User: The target is a DUF4352 domain-containing protein from an unclassified Streptomyces.

Target sequence: MRTRVTVAIAALLVATLAACNNTGSGEDNKATPKPSQSPTAATSTAPSEHLTFNKGYTWPDGLNVSVIDARVSTYYDEAPQAGYTGFRVLLYVSNEGQKPVDLHGVTLLVDGATTGGEALHRTFESGSKPLEGQLAPGTGSNFTDDWSMKTEYGKRIVVRVQRVADYSGQDFPEFTGDVTG

Starting minibinder: QLPDIDFDALKNEEEGERVLQYLVEEHAIFAADPTPENRKNIRRLKELFRRLQRWRRRRAAAQ

Computed backbone of the complex, before any changes:
Amino acid sequence: MRTRVTVAIAALLVATLAACNNTGSGEDNKATPKPSQSPTAATSTAPSEHLTFNKGYTWPDGLNVSVIDARVSTYYDEAPQAGYTGFRVLLYVSNEGQKPVDLHGVTLLVDGATTGGEALHRTFESGSKPLEGQLAPGTGSNFTDDWSMKTEYGKRIVVRVQRVADYSGQDFPEFTGDVTG
Amino acid sequence: QLPDIDFDALKNEEEGERVLQYLVEEHAIFAADPTPENRKNIRRLKELFRRLQRWRRRRAAAQ
């Protein structure tokens, strides 16, 4: 109830959006010199590529990602809820670009591929290597991301890998495969 | 500290895009100075980003 401060947050977000359009709003023709990047972020729920596990996707800045596998997890600090299967997604991430890349902005979204049912993000400490820190140019490493999903949704999943920092709403891969184990 | 966002109060794609821009800007602030507090804020920001994408996908499916 007292969290209705959300209204004030919405007002703040409106101002932020207006600032994004400032390049030409305050003046007649100030120089929206190139409306080259009218992002379609508001409508971008479709991935730019549909891939299977072990295929790579590379963003324009050179960051490359591949979902290697997803395995039923036994590394719980807490058991999953009854009727849920916990699993660990393994990603390989490499920086094929020229500048360090901040992995804090790399985020997964996982759904069941058969039903469309939503998986729940989990945090397990044992054996995990979360997507965080910076990845130096020319390096690569494995990372983990932990999830649970209703067991009745089956084992086929879709993993979407999105980047908050570079998000214009349209450029992300979607990986389909099975949870094994 | 990141505020709670009431995704049920979002009415249209324009409001969703405004939430997205807010999250992008907050991410830039926290990522520029990755103190332990800001790393915690980034984890919360990732949760909000997932909820935003869930909301957008549900809206797309309802159309």

All structures and binding effects here come from computation, not from measurement.

What does L20E+R39K do to the binder?

Model: It is predicted to be neutral. In the first helix, L20 has no lasting contact, while E20 hydrogen-bonds to the target's S168. In the second, R39 and K39 both only graze the target's H104. The pose shifts and the binder's R50 loses a backbone hydrogen bond to the target's L108, so gains and losses may cancel. The parent sequence stays.

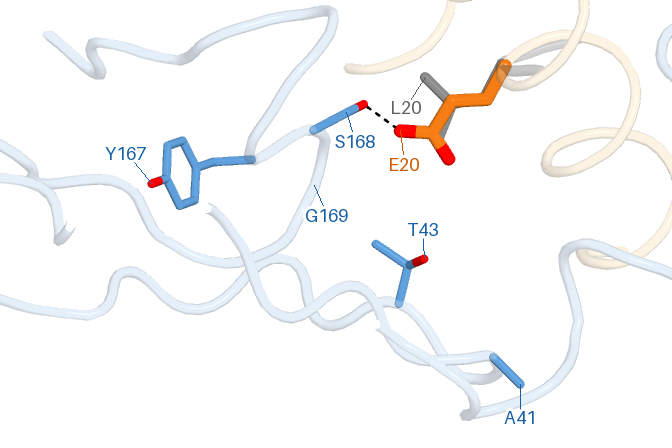
L20E beside the target's Y167, S168 and G169, with the old side chain gray, the new one orange and target residues blue. Only one of the repeated predictions is pictured each time, with dashes for its possible hydrogen bonds; the text counts only contacts that most of the models share.

User: What about E26R?

Model: Computed binding is essentially unchanged. Neither side chain at this first-helix position stays in touch with the target, which probably explains why reversing the charge matters so little. The swap is not kept.

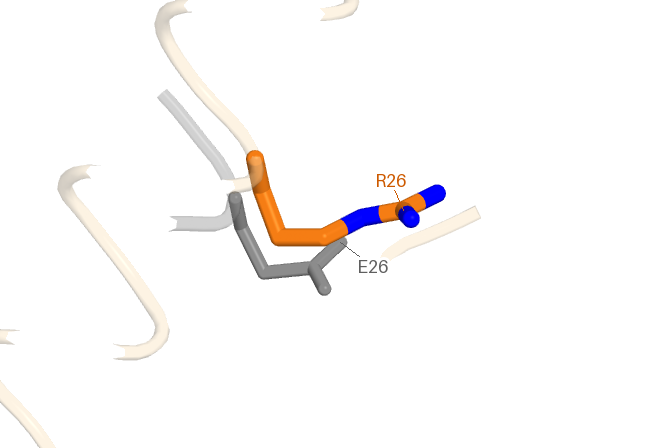
E26R, with no target residue near enough to draw.

User: And R54F, in the second helix?

Model: Predicted affinity falls sharply. R54 lies against the target's L109 and E118, forms salt bridges with D111 and E118, and hydrogen-bonds to the backbone of V110 and A119. Phenylalanine can make none of those polar bonds, a likely reason for the drop, though the mutant cannot be placed reliably enough to read its contacts. It is discarded.

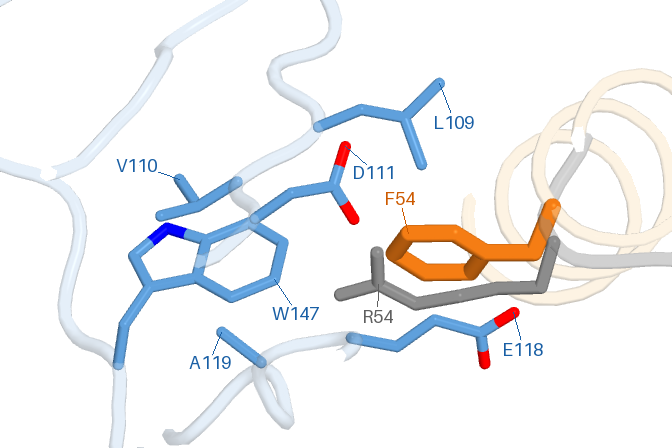
R54F among the target's L109, V110, D111, E118 and A119.

User: How does P34L+R59L fare?

Model: Computed binding goes up. P34, in the loop between the helices, has no steady partner, whereas L34 rests against the target's H104. Position 59 stays out of contact either way. The added nonpolar contact is a plausible cause, but the swaps come together, and the pose also moves, taking the binder's R54 away from the like charge of the target's R160. This mutant becomes the parent sequence.

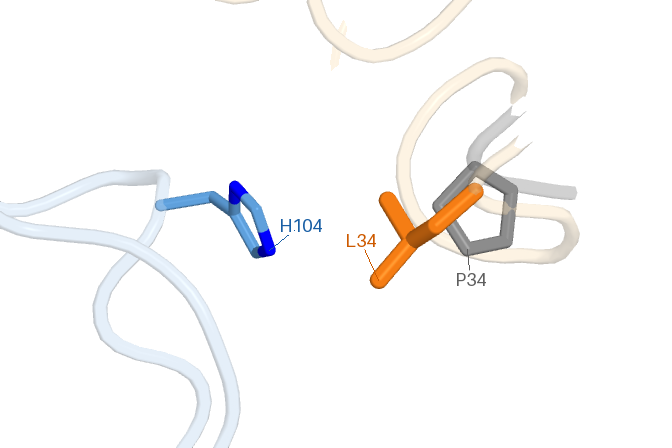
P34L next to the target's H104.

User: What does R54F do on this background?

Model: It is predicted to destabilize the complex severely. F54 still leans on the target's L109 and E118, but arginine's salt bridges and backbone hydrogen bonds are gone. Bulk alone seems a poor match for this acidic patch, so R54 stays.

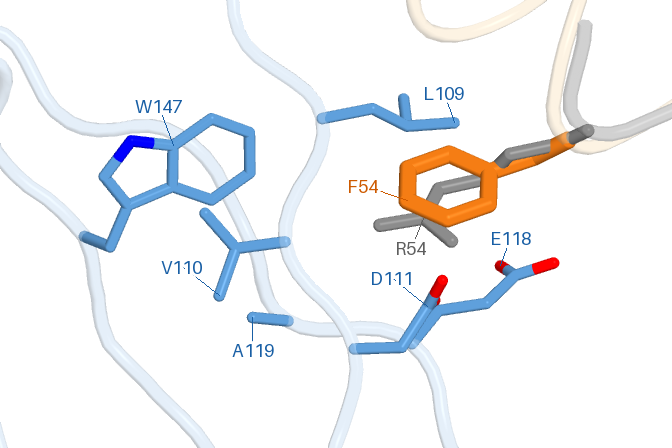
R54F with the target's L109, D111, E118 and their neighbors.

User: And paired, as E17D+R54F?

Model: Computed binding goes far down, and the mutant has no trustworthy placement. The binder's E17 only brushes the target's A41 in the parent sequence. R54F is damaging enough alone to account for the result, so little can be learned about E17D. Neither is kept.

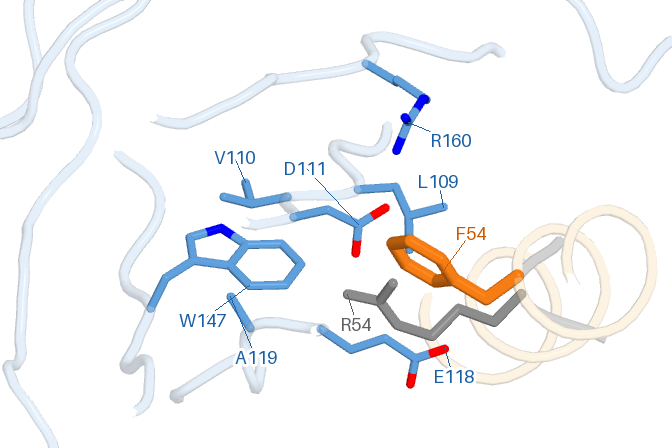
R54F near the target's D111, E118 and R160, with the mutant overlaid on the parent's pose.

User: What happens with F49D?

Model: This swap is predicted to be strongly deleterious. The ring of F49, in the second helix, covers the target's T107, Q162 and V164. Aspartate is short and charged, so it would presumably lose that coverage and be costly to bury. Its actual contacts are unclear because the binder's position is uncertain. The swap is dropped.

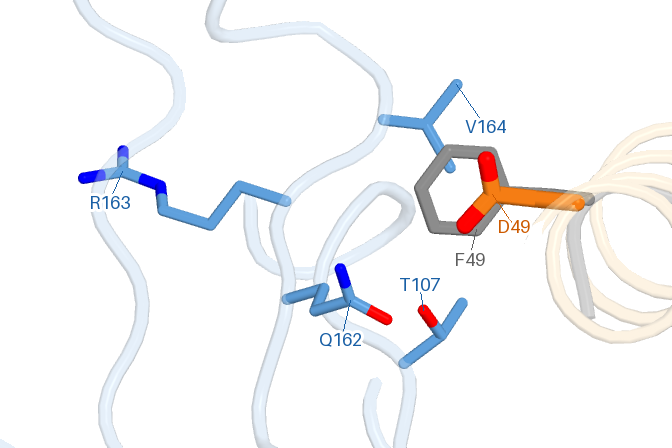
F49D by the target's T107, Q162 and V164, with the mutant superimposed on the parent's pose.

User: What about H27Y+R39K+R54H?

Model: Predicted affinity rises. In the first helix, Y27 keeps histidine's contacts with the target's G105 and V164, reaches A165, and hydrogen-bonds to D102 and the G105 backbone. K39 skims the target's H104, as arginine does. H54 gives up the salt bridges but stays against the target's L109 and E118 and hydrogen-bonds to D111, which phenylalanine cannot do.

That suggests position 54 needs polar bonding more than a full charge. Tyrosine's wider reach may supply the gain, but no swap is isolated here. All three enter the parent sequence.

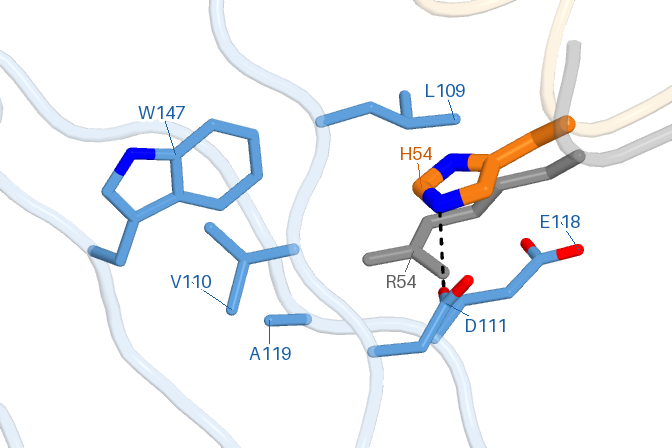
R54H facing the target's L109, D111 and E118.

User: What does Y27L+L34D do?

Model: Computed binding goes down steeply. L27 touches the target's H104 but loses tyrosine's hydrogen bonds and its fit against G105, V164 and A165. D34 loses leucine's contact with H104. In the shifted pose, the binder's H54 also trades the target's D111 for E118 as its hydrogen-bond partner. Either swap could be responsible, and neither is carried forward.

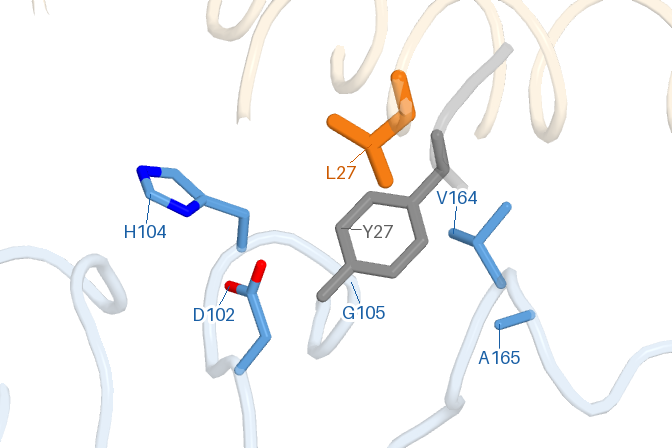
Y27L near the target's D102, H104, G105, V164 and A165.

User: And E17R+Y27R?

Model: The pair is predicted to destabilize the complex greatly. In the parent sequence, the binder's E17 rests on the target's T43, and Y27 lies against the loops bearing G105 and V164. A flexible, charged arginine may be a poor substitute for that ring, but with two swaps and no dependable model of the complex, the cause stays open. The mutant is set aside.

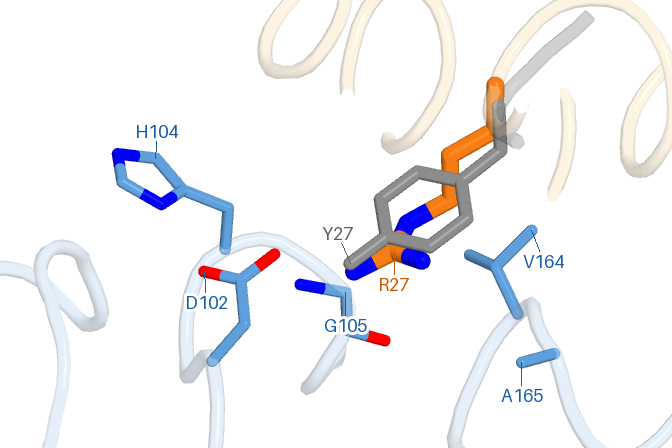
Y27R near the target's D102, G105 and V164, with the mutant laid over the parent's pose.

User: How about F49Y?

Model: It is predicted to be beneficial. Y49 covers the same target residues as phenylalanine: T107, Q162 and V164. Keeping the ring while adding a hydroxyl may suit this partly polar surface, but no new hydrogen bond appears, and the contacts do not explain the gain. The pose adjusts, and Y49 joins the parent sequence.

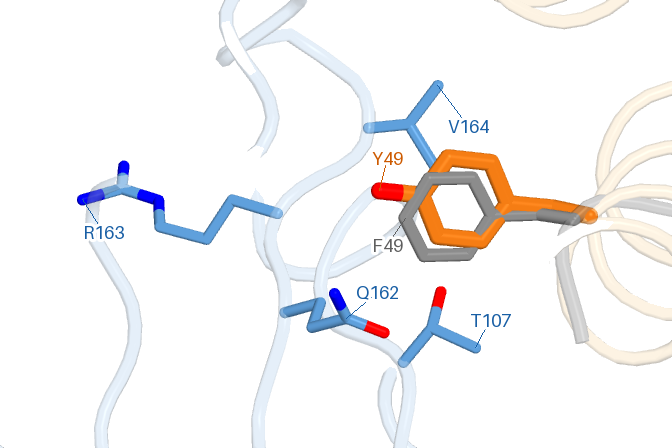
F49Y against the target's T107, Q162 and V164.

User: What is the effect of R18Y+R58Y?

Model: Predicted affinity falls a long way. The binder's R18 has only a glancing contact with the target's L17, and Y18 settles against P35 instead. Late in the second helix, R58 forms a salt bridge with the target's E118, while Y58 has no lasting partner. Losing that charge pair is a reasonable suspect, although the binder's L34 also leaves the target's H104 as the pose changes. Both arginines stay.

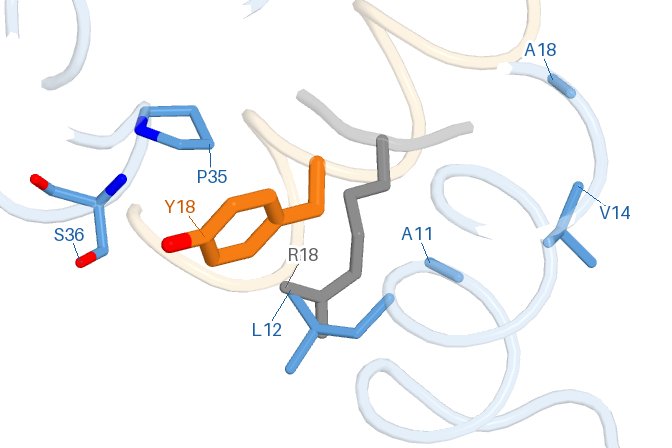
R18Y with nearby target residues, including V14, P35 and S36.

User: And P3M+L34R+R56H?

Model: Together they are predicted to be highly deleterious. The binder's P3 sits against the target's T6 and A10, and L34 against H104, but neither M3 nor R34 holds a contact. H56 touches the target's T43 in place of arginine's hydrogen bond to the S44 backbone. With losses at several sites, no single swap can be blamed, and none is kept.

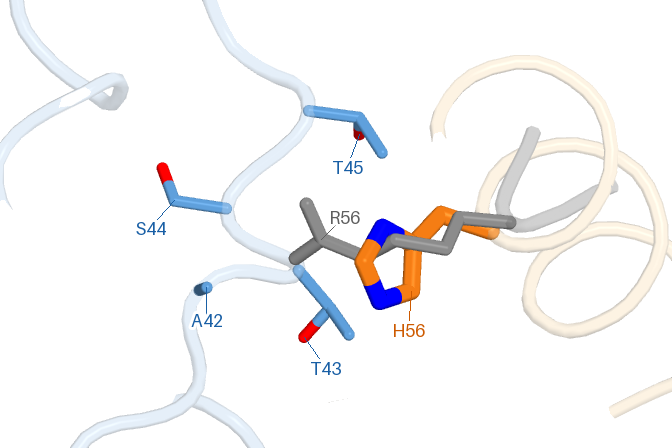
R56H alongside the target's A42, T43, S44 and T45.

User: What about Q63M?

Model: Computed binding holds about level. Q63, the binder's last residue, has no steady contact, and methionine merely grazes the target's A41, probably too lightly to matter. The parent sequence is unchanged.

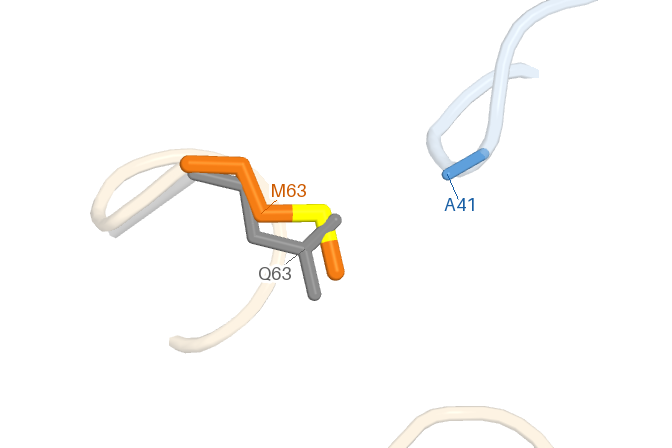
Q63M near the target's A41.

User: What does Y27L+K46R do?

Model: Computed binding goes down heavily. L27 keeps contact with the target's V164 and A165 but loses G105, including the backbone hydrogen bond. In the second helix, K46 hydrogen-bonds to the target backbone at H104 and V106, whereas R46 bonds at L103, H104 and L131. The pose moves, and the binder's H54 and R57 lose backbone hydrogen bonds of their own. Every mutant that replaces Y27 fares badly, which points to the tyrosine, but each includes another swap. This one is not kept.

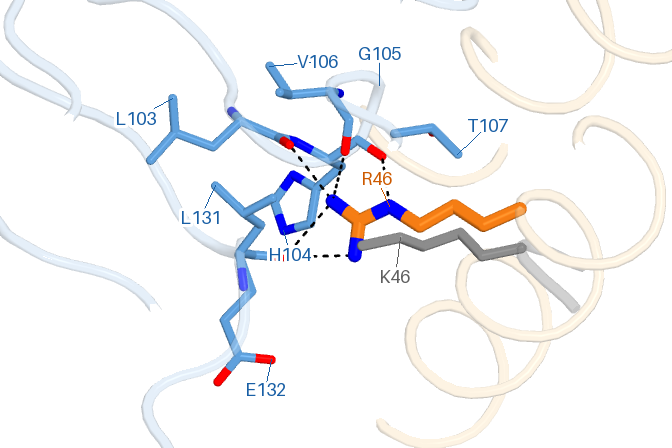
K46R among the target's L103, H104, V106, T107 and L131.

User: Which design is best overall?

Model: The one carrying H27Y+P34L+R39K+F49Y+R54H+R59L. Its predicted affinity is far above that of the start, and its interface is modelled with confidence.

Final sequence: QLPDIDFDALKNEEEGERVLQYLVEEYAIFAADLTPENKKNIRRLKELYRRLQHWRRRLAAAQ

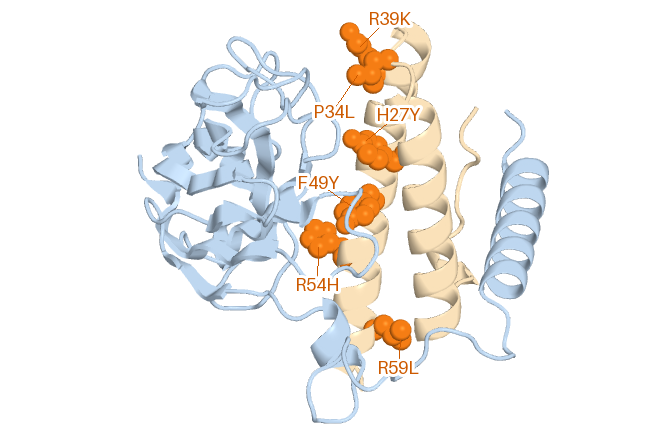
The final complex, with the target pale blue, the binder pale orange and side chains that differ from the start as orange spheres.

User: So what does this target want from a binder?

Model: The predictions favor an aromatic ring at binder position 49, with tyrosine ahead of phenylalanine, over the target's T107, Q162 and V164. At 54 they favor a hydrogen-bonding side chain, arginine or histidine, facing the target's D111 and E118. Single swaps argue against aspartate at 49 and phenylalanine at 54.

Less certainly, since the evidence comes from combined swaps, they favor Y27 against the target's G105 and V164, L34 on H104, and R58 paired with E118. They disfavor mutants with leucine or arginine at 27, or a charge at 34. The binder's K46 bonds to the target backbone and R50 lies against T107, L109, H121 and W147, though neither is tested alone. The swaps at peripheral positions 26 and 63 bring no predicted gain.